The target is a DUF3108 domain-containing protein from unclassified Betaproteobacteria.

Target sequence: MTRNLAFVAACIFAGASAAQPPHKLSLTYDVSYNGIVAAELTEVLEHDGKRFSLSSEGRGKGIGALLYHGVAKRWCRGEITSAGLRPLEYRDQRGDQPATVAIFDWARKTLTQEHDGKNETTNLVPALHDRLSFLYNFAFQSAPDLKPGKEIKVTLTDGRGLTRFQYKVAGREMLKTPAGELETVRLVKQRENQDDKGTEIWFASGRDYLPVRILVVESDGVRIDQVLTRIGN

Starting minibinder sequence: EDEEELEEDLEEVIEELIEEFRGKNPEENFDMLFARLIKWFEKNGIDPEEFEELFEKAAEIMRELTGVDDFGFDFDYF

This is the structural model for those sequences.
């Protein structure tokens, strides 16, 4: 007596993971605060292989909508290089307030930050990004070097100031999300002291190294957890 | 009776949180304030089904104490 076995065809895409993300891509995240989902982010990436733009809109969700009715908007544009994203302009706008702005002038090697009626120009520093261009940076590197133990230094502007971070690659893991099960690589912020907050960021190594989770744990145990819920065109 | 005591305790914790944020932009710290209120609710054994009502009371208390009614998530936590 013979039994028919259904073959599950495994489609293995070798080498295609080095391709850039789609020219337009939308990512939606839930943000939880001590395990309670209370906000939602929608991010849109647009690019033509040479230039990019990123927008991010945050809104209250569930009980969070009781306290926040506005929209937090962030936006970044710049250039795509073989080393990744090179930002030119970053904006952060809350409701109708004037935007907080960072302008990157790579030819003159200056950073201009505009906030609260002030305009401050300083020298560019190595590995300078805004938060959006950093998160999407690895998706545009032709050969991201994200082996376990690799150290990554970055300086981030939020339009008001600069903060230096050092991350270490912790390794690969499968991450379960509402958007599905994703093969990821995790970056862990190196703490400068015991009172420093913990930060971990997951990038989907199986999906163009796009950012799929951010976990912040404060020294007092407060947790903020941003997790991908949807990704598509 | 226990409800009256809980509301007084909620007002006290909100006053402490607002004082902690003194000299800071409340909009930059709202994510943390929100998370600490949830932590406080859980510590006091409050059922998640009751969170909405207590957040409405917390919002009212915050508006009374600060005069600010457009606190918002800043999404700038890393």
């Amino acid at each position: 007596m013979t039994r028919n076995l259904a073959f599950v065809a495994a489609c293995i895409f070798a080498g295609a993971s080095a391709a850039q993300p789609p020219h337009k891509l939308s990512l939606t995240y839930d943000v939880s605060y001590n395990g309670i989902v209370a906000a939602e982010l929608t991010e849109v990436l647009e690019h033509d292989g040479k230039r990019f733009s990123l927008s991010s809109e945050g809104r209250g969700k569930g009980i969070g909508a009781l306290l926040y009715h506005g929209v937090a908007k962030r936006w970044c544009r710049g250039e795509i290089t073989s080393a990744g994203l090179r930002p030119l302009e970053y904006r952060d706008q809350r409701g109708d307030q004037p935007a907080t702005v960072a302008i990157f002038d790579w030819a003159r090697k200056t950073l201009t930050q505009e906030h609260d009626g002030k305009n401050e120009t300083t020298n560019l520093v190595p590995a300078l990004h805004d938060r959006l261009s950093f998160l999407y940076n690895f998706a545009f590197q032709s050969a991201p070097d994200l082996k376990p133990g690799k150290e990554i230094k970055v300086t981030l502007t939020d339009g008001r100031g600069l903060t230096r971070f050092q991350y270490k690659v912790a390794g690969r893991e499968m991450l379960k999300t509402p958007a599905g099960e994703l093969e990821t690589v995790r970056l862990v912020k190196q703490r400068e002291n015991q009172d420093d907050k913990g930060t971990e960021i997951w990038f989907a190594s199986g999906r163009d190294y796009l950012p799929v989770r951010i976990l912040v744990v404060e020294s007092d145990g407060v947790r903020i957890d941003q997790v991908l819920t949807r990704i598509g065109n | 009776e226990d409800e009256e005591e809980l509301e007084e305790d909620l007002e006290e914790v909100i006053e402490e949180l607002i004082e902690e944020f003194r000299g800071k932009n409340p909009e930059e710290n709202f994510d943390m304030l929100f998370a600490r209120l949830i932590k406080w609710f859980e510590k006091n054994g409050i059922d998640p089904e009751e969170f909405e009502e207590l957040f409405e009371k917390a919002a009212e208390i915050m508006r009374e104490l600060t005069g600010v009614d457009d606190f918002g998530f800043d999404f700038d936590y890393f």

All structures and binding outcomes here are computer predictions, and none was measured in an experiment.

## Candidate 1

With phenylalanine in place of the binder's Asp31, glutamine in place of Lys39 and tyrosine in place of Phe73, computed binding went down. Asp31 had hydrogen-bonded to the target's Tyr33, Lys39 had bonded to the target's Asp220 backbone, and Phe73 had nestled among the target's Tyr33, Ala38, Ala39 and Tyr68. The mutant could not be placed reliably on the target, leaving the cause unclear. The starting design remained the current lead.

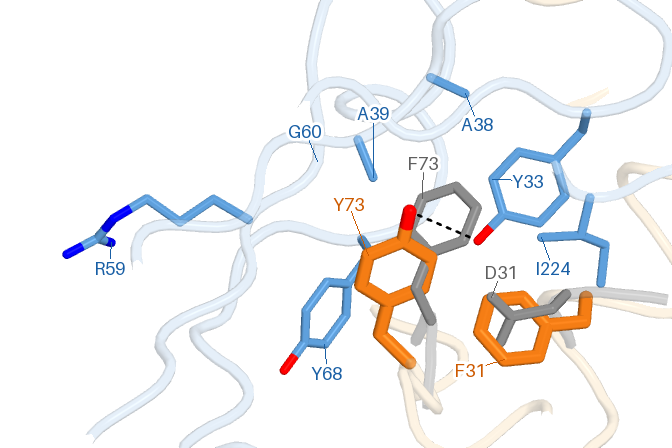
Tyrosine in place of Phe73 and phenylalanine in place of Asp31, with old side chains gray, new ones orange and target residues, including Tyr33, Ala38 and Tyr68, blue. Only one of the repeated predictions is pictured each time, with dashes for its possible hydrogen bonds; the discussion ignores those that don't recur across predictions.

## Candidate 2

Tyrosine in place of Gly72, in the binder's C-terminal loop, raised computed binding. Glycine had only grazed the target's Tyr68, whereas the new ring lay against the target's Gly70, Arg94 and Gly95, probably covering surface that glycine left bare. The binder's Phe30 and Phe34 also gained contact with the target's Tyr68. This became the current lead.

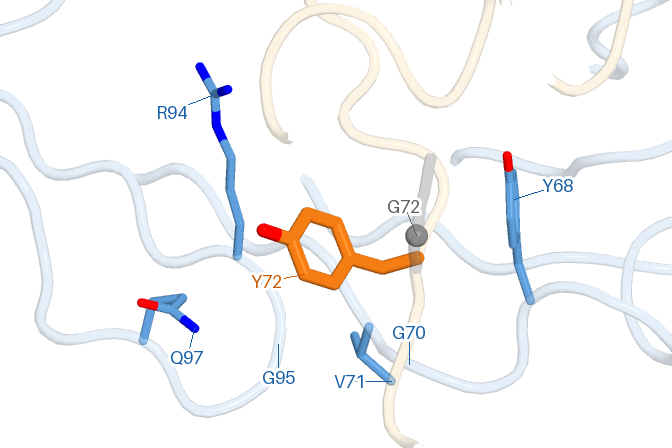
Tyrosine in place of Gly72, with the target's Gly70, Arg94 and Gly95.

## Candidate 3

Computed binding fell with glutamine in place of Glu52 and arginine in place of Tyr72. In the binder's third helix, residue 52 shifted from the target's Leu66 to Ile63. Arg72 lost the ring's contacts with the target's Gly70 and Gly95 and brought a positive charge beside the target's Arg94. Repulsion was plausible, though neither mutation was tested alone. Both were dropped.

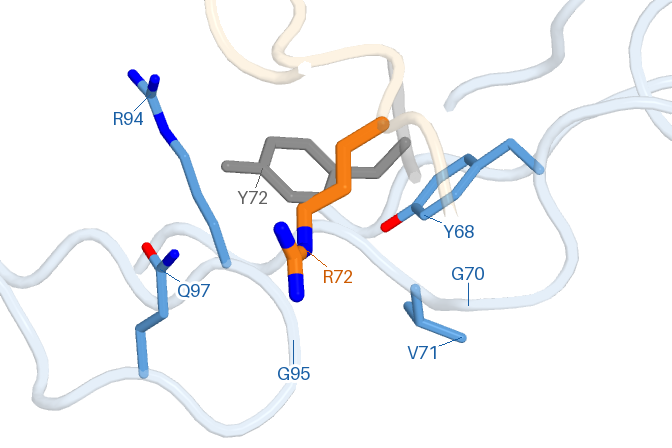
Arginine in place of Tyr72, with the target's Tyr68, Arg94 and Gly95.

## Candidate 4

Glutamine in place of Lys39, together with isoleucine in place of Phe71, sent computed binding sharply down. Gln39 touched the target's Val222 but lacked lysine's hydrogen bond to Asp220. Ile71 kept contact with the target's Tyr68 while losing a backbone hydrogen bond to Gly70, perhaps loosening the binder's loop. The effects could not be separated, and the current lead stood.

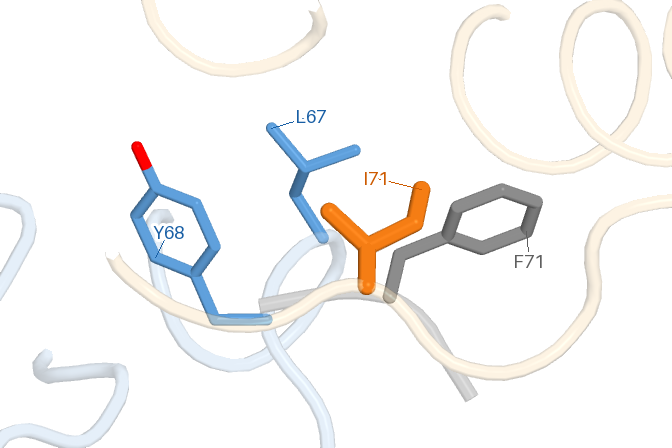
Isoleucine in place of Phe71, with the target's Leu67 and Tyr68.

## Candidate 5

This candidate had valine in place of Lys39 and arginine in place of Tyr72, and computed binding dropped steeply. Valine, short and nonpolar, could not reproduce the hydrogen bond to the target's Asp220. Arg72 again sat against the target's Arg94 without the ring's contacts to Gly70 and Gly95. Either change could have contributed, and neither was kept.

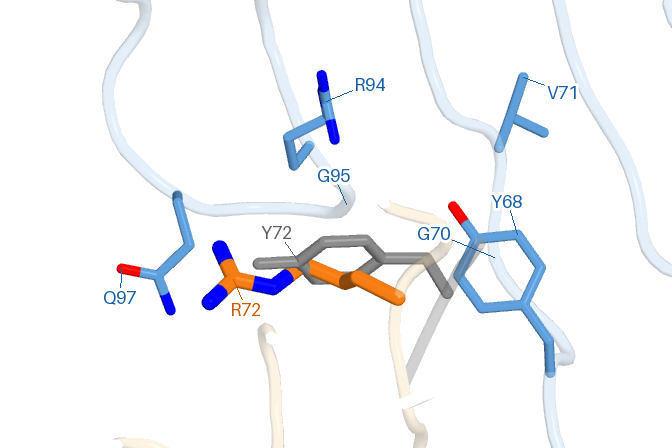
Arginine in place of Tyr72, with the target's Gly70, Arg94 and Gln97.

## Candidate 6

With phenylalanine in place of the binder's Leu33 and methionine in place of Phe55, computed binding went up. Residue 33 only brushed the target's Tyr68 in either form. Met55 retained contact with the target's Ile63 and Leu67 and added Leu66, suggesting that a flexible hydrophobic chain fitted this patch well, although its share of the gain was not isolated. Both mutations entered the current lead.

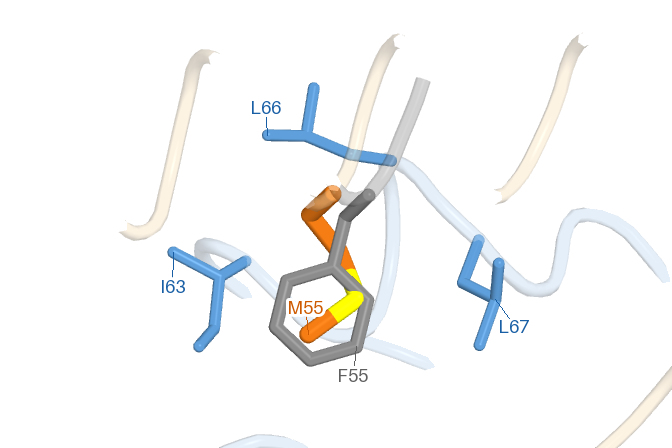
Methionine in place of Phe55, with the target's Ile63, Leu66 and Leu67.

## Candidate 7

Glutamate in place of Phe71, leucine in place of Phe73 and phenylalanine in place of Asp76 lowered computed binding greatly. The original rings had rested on the target's Tyr68 and, for Phe73, on Tyr33 and nearby small residues. Asp76 had formed salt bridges with the target's Arg94 and Arg131. No dependable bound structure emerged, perhaps because aromatic packing and charge pairing were removed together. The current lead was retained.

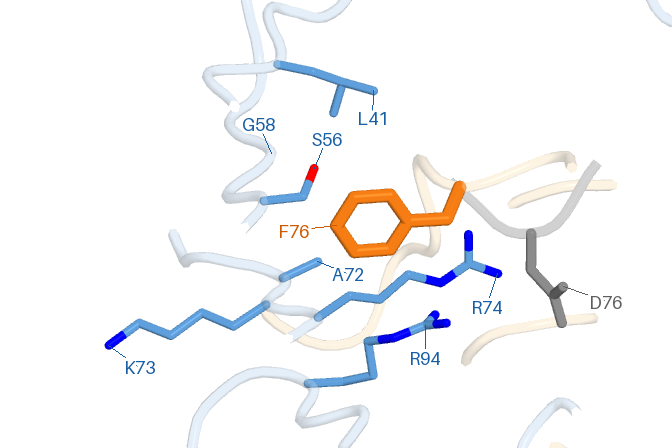
Phenylalanine in place of Asp76, with the target's Leu41, Arg74 and Arg94.

## Candidate 8

Computed binding was essentially unchanged by phenylalanine in place of Met32 and arginine in place of Glu56. Phe32 kept the target's Glu218 and traded Val222 for Lys197, Val216 and Ile224, but the binder's Tyr77 lost its backbone hydrogen bond to Lys197, possibly offsetting any gain. Residue 56 touched the target's Leu66 with either charge. Neither mutation was adopted.

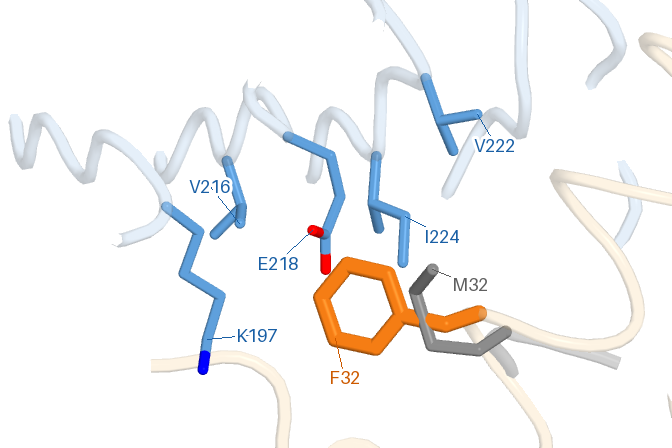
Phenylalanine in place of Met32, with the target's Lys197, Val216, Glu218 and Ile224.

## Candidate 9

The binder's second helix received glycine in place of Phe30, glutamine in place of Lys39 and glutamine in place of Glu42, and computed binding rose. Gly30 gave up packing on the target's Tyr68 but preserved the backbone hydrogen bond. Gln39 kept the bond to the target's Asp220, unlike in candidate 4, and also touched Val222.

Glu42 had hardly reached the target's Asn34, whereas Gln42, whose amide can both donate and accept hydrogen bonds, engaged its side chain and backbone. That may have helped, but no mutation could be credited alone. All three passed into the current lead.

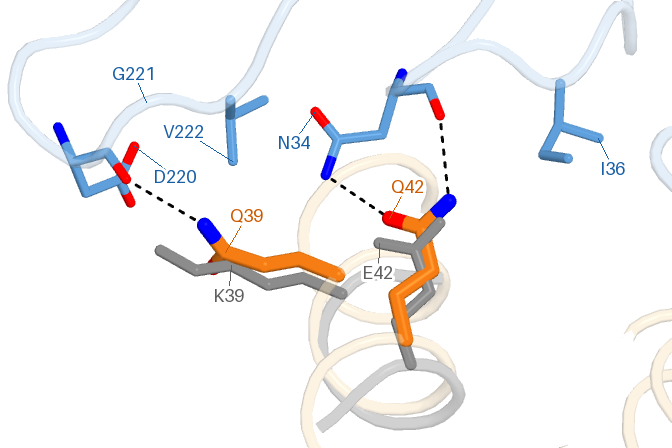
Glutamine in place of both Lys39 and Glu42, with the target's Asn34, Asp220 and Val222.

## Candidate 10

With tyrosine in place of Glu52 and tryptophan in place of Phe78, computed binding declined. Tyr52 touched the target's Ile63 and Leu66, as glutamate had. At the binder's C-terminus, Trp78 kept the target's Arg131, Leu135, Ile201 and Ile214 and added Leu156 and Thr199. However, the binder's Met55 and Ala59 lost contact with the target's Leu67, hinting that the third helix sat less snugly. The pair was discarded.

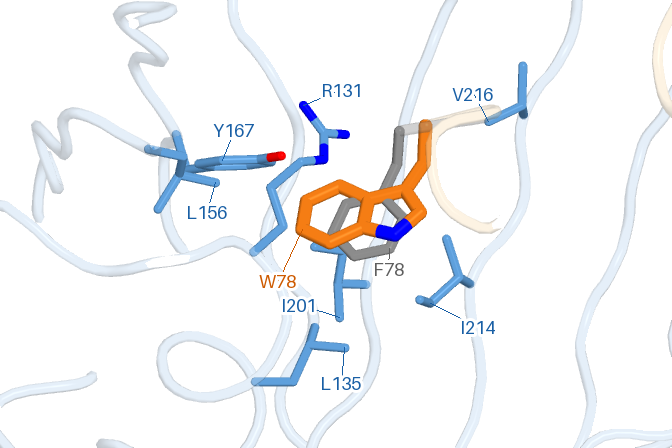
Tryptophan in place of Phe78, with the target's Leu135, Leu156, Ile201 and Ile214.

## Candidate 11

Tryptophan in place of Phe78, by itself, left computed binding about level. The larger ring additionally reached the target's Phe134 and Leu156, but the binder's Phe75 lost a backbone hydrogen bond to the target's Arg131, and the binder's Tyr77 lost the target's Val216. The pocket apparently tolerated extra bulk without rewarding it, which pointed toward Tyr52 as the likelier liability in candidate 10. Phe78 stayed.

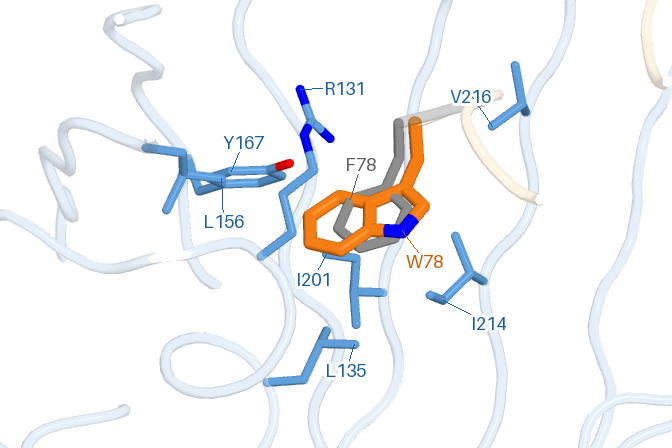
Tryptophan in place of Phe78, with the target's Arg131, Leu135 and Leu156.

## Candidate 12

Computed binding went down with valine in place of Ala59. Both residues touched the target's Leu67, so the contacts offered no explanation. Valine's branched side chain is bulkier and less suited to a helix, which might have mattered here. The current lead kept alanine.

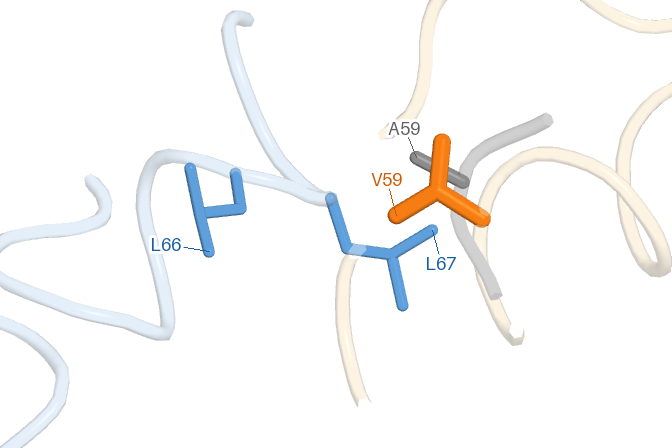
Valine in place of Ala59, with the target's Leu66 and Leu67.

## Candidate 13

Leucine in place of Glu27, leucine in place of Phe71 and histidine in place of Phe78 made little difference to computed binding. Residue 27 remained marginal to the interface. Leu71 preserved both the packing on the target's Tyr68 and the backbone bonds to His69 and Gly70. His78 exchanged the target's Leu135, Ile201 and Ile214 for Phe134, Leu156 and Phe165, and hydrogen-bonded to Tyr167, apparently an even trade. None was carried forward.

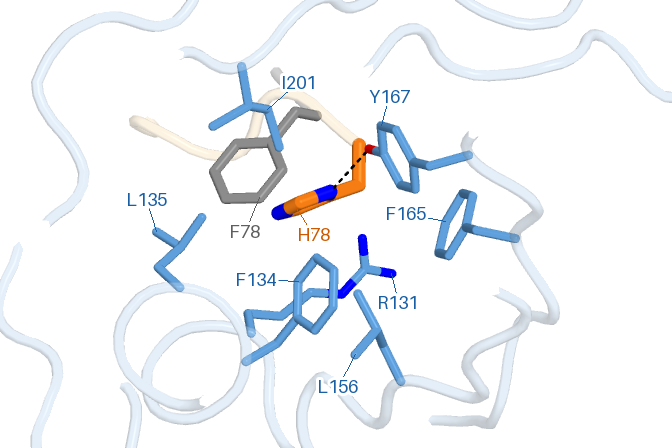
Histidine in place of Phe78, with the target's Phe134, Leu156, Phe165 and Tyr167.

## Candidate 14

With glycine in place of Ala35 and tryptophan in place of Phe78, computed binding held roughly steady. Glycine gave up most of alanine's contact with the target's Tyr33, while Trp78 sat as in candidate 11. Since tryptophan alone had been neutral, the alanine methyl group seemed dispensable. The current lead was unchanged.

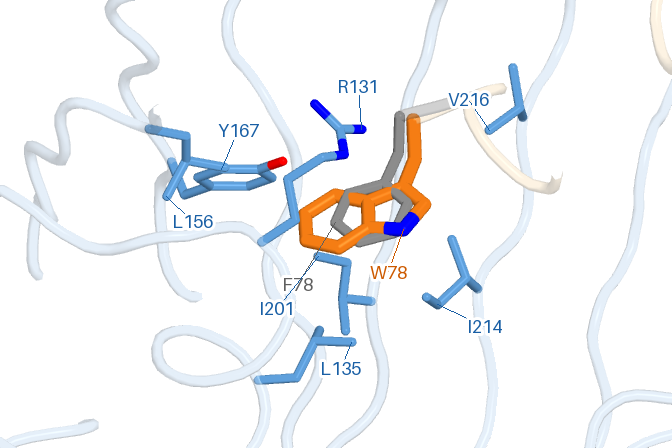
Tryptophan in place of Phe78, with the target's Arg131, Leu156 and Ile201.

## Candidate 15

Tyrosine in place of Phe73 and arginine in place of Tyr77 produced a large fall in computed binding. Tyr73 left the target's Tyr33, Gly64 and Tyr68 for Val31, Leu41 and Gly58, and hydrogen-bonded to Gln226. Arg77 lost the former ring's contacts with the target's Val31, Val216 and Gln226, and the binder's third helix lost packing on the target's Ile63 and Leu67. Added polarity in hydrophobic sites may have displaced the binder, though neither mutation was isolated. Both were rejected.

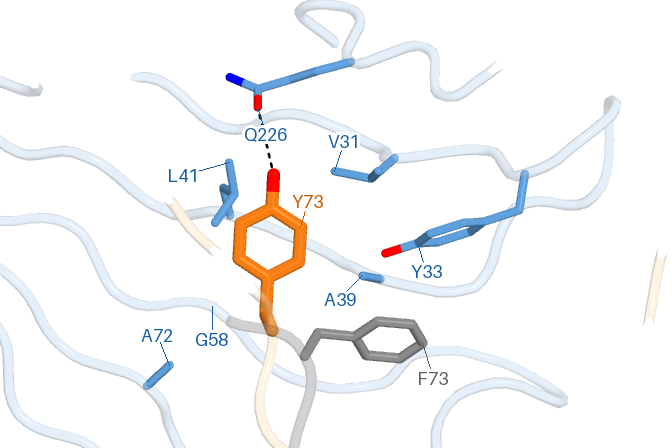
Tyrosine in place of Phe73, with the target's Val31, Tyr33, Leu41 and Gln226.

## What the target favors

Candidate 9 was the best design, with a confidently modelled interface and computed binding far above that of the start. It carried Gly30, Phe33, Gln39, Gln42, Met55 and Tyr72.

Final sequence: EDEEELEEDLEEVIEELIEEFRGKNPEENGDMFFARLIQWFQKNGIDPEEFEELMEKAAEIMRELTGVDDFYFDFDYF

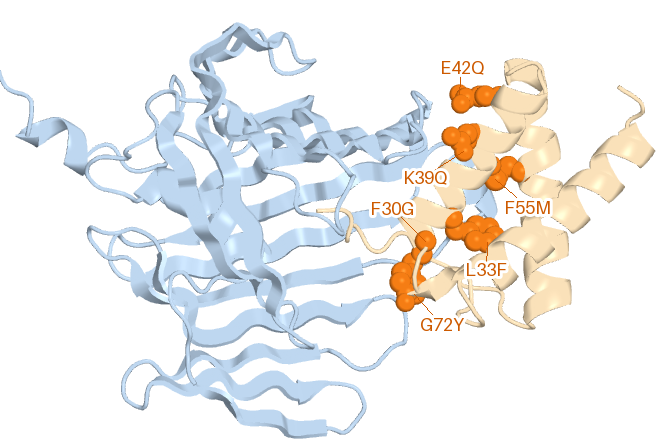
The final complex, with the target pale blue, the binder pale orange and side chains that differ from the start as orange spheres.

The predictions favored a binder whose C-terminal loop laid aromatic rings along the target: Tyr72 against the target's Arg94 and Gly95, Phe73 beside Tyr33 and Tyr68, and Phe75 and Tyr77 around Val31. Between those rings, the binder's Asp74 and Asp76 paired with target arginines. Binder position 78 accepted several kinds of ring, and position 71 accepted leucine as well as phenylalanine.

On the helices, the predictions favored hydrophobic cover for the target's Ile63, Leu66 and Leu67, supplied by the binder's Phe34, Met55 and a small Ala59. Polar groups completed the interface, with the binder's Asp31 bonding to the target's Tyr33, Arg36 and Gln39 to the target's Asp220, and Gln42 to the target's Asn34.

The clearest change to avoid was valine at binder position 59. Arginine at 72 or 77, and replacements of Glu52, Phe73 or Asp76, also accompanied lower computed binding, although always alongside other mutations.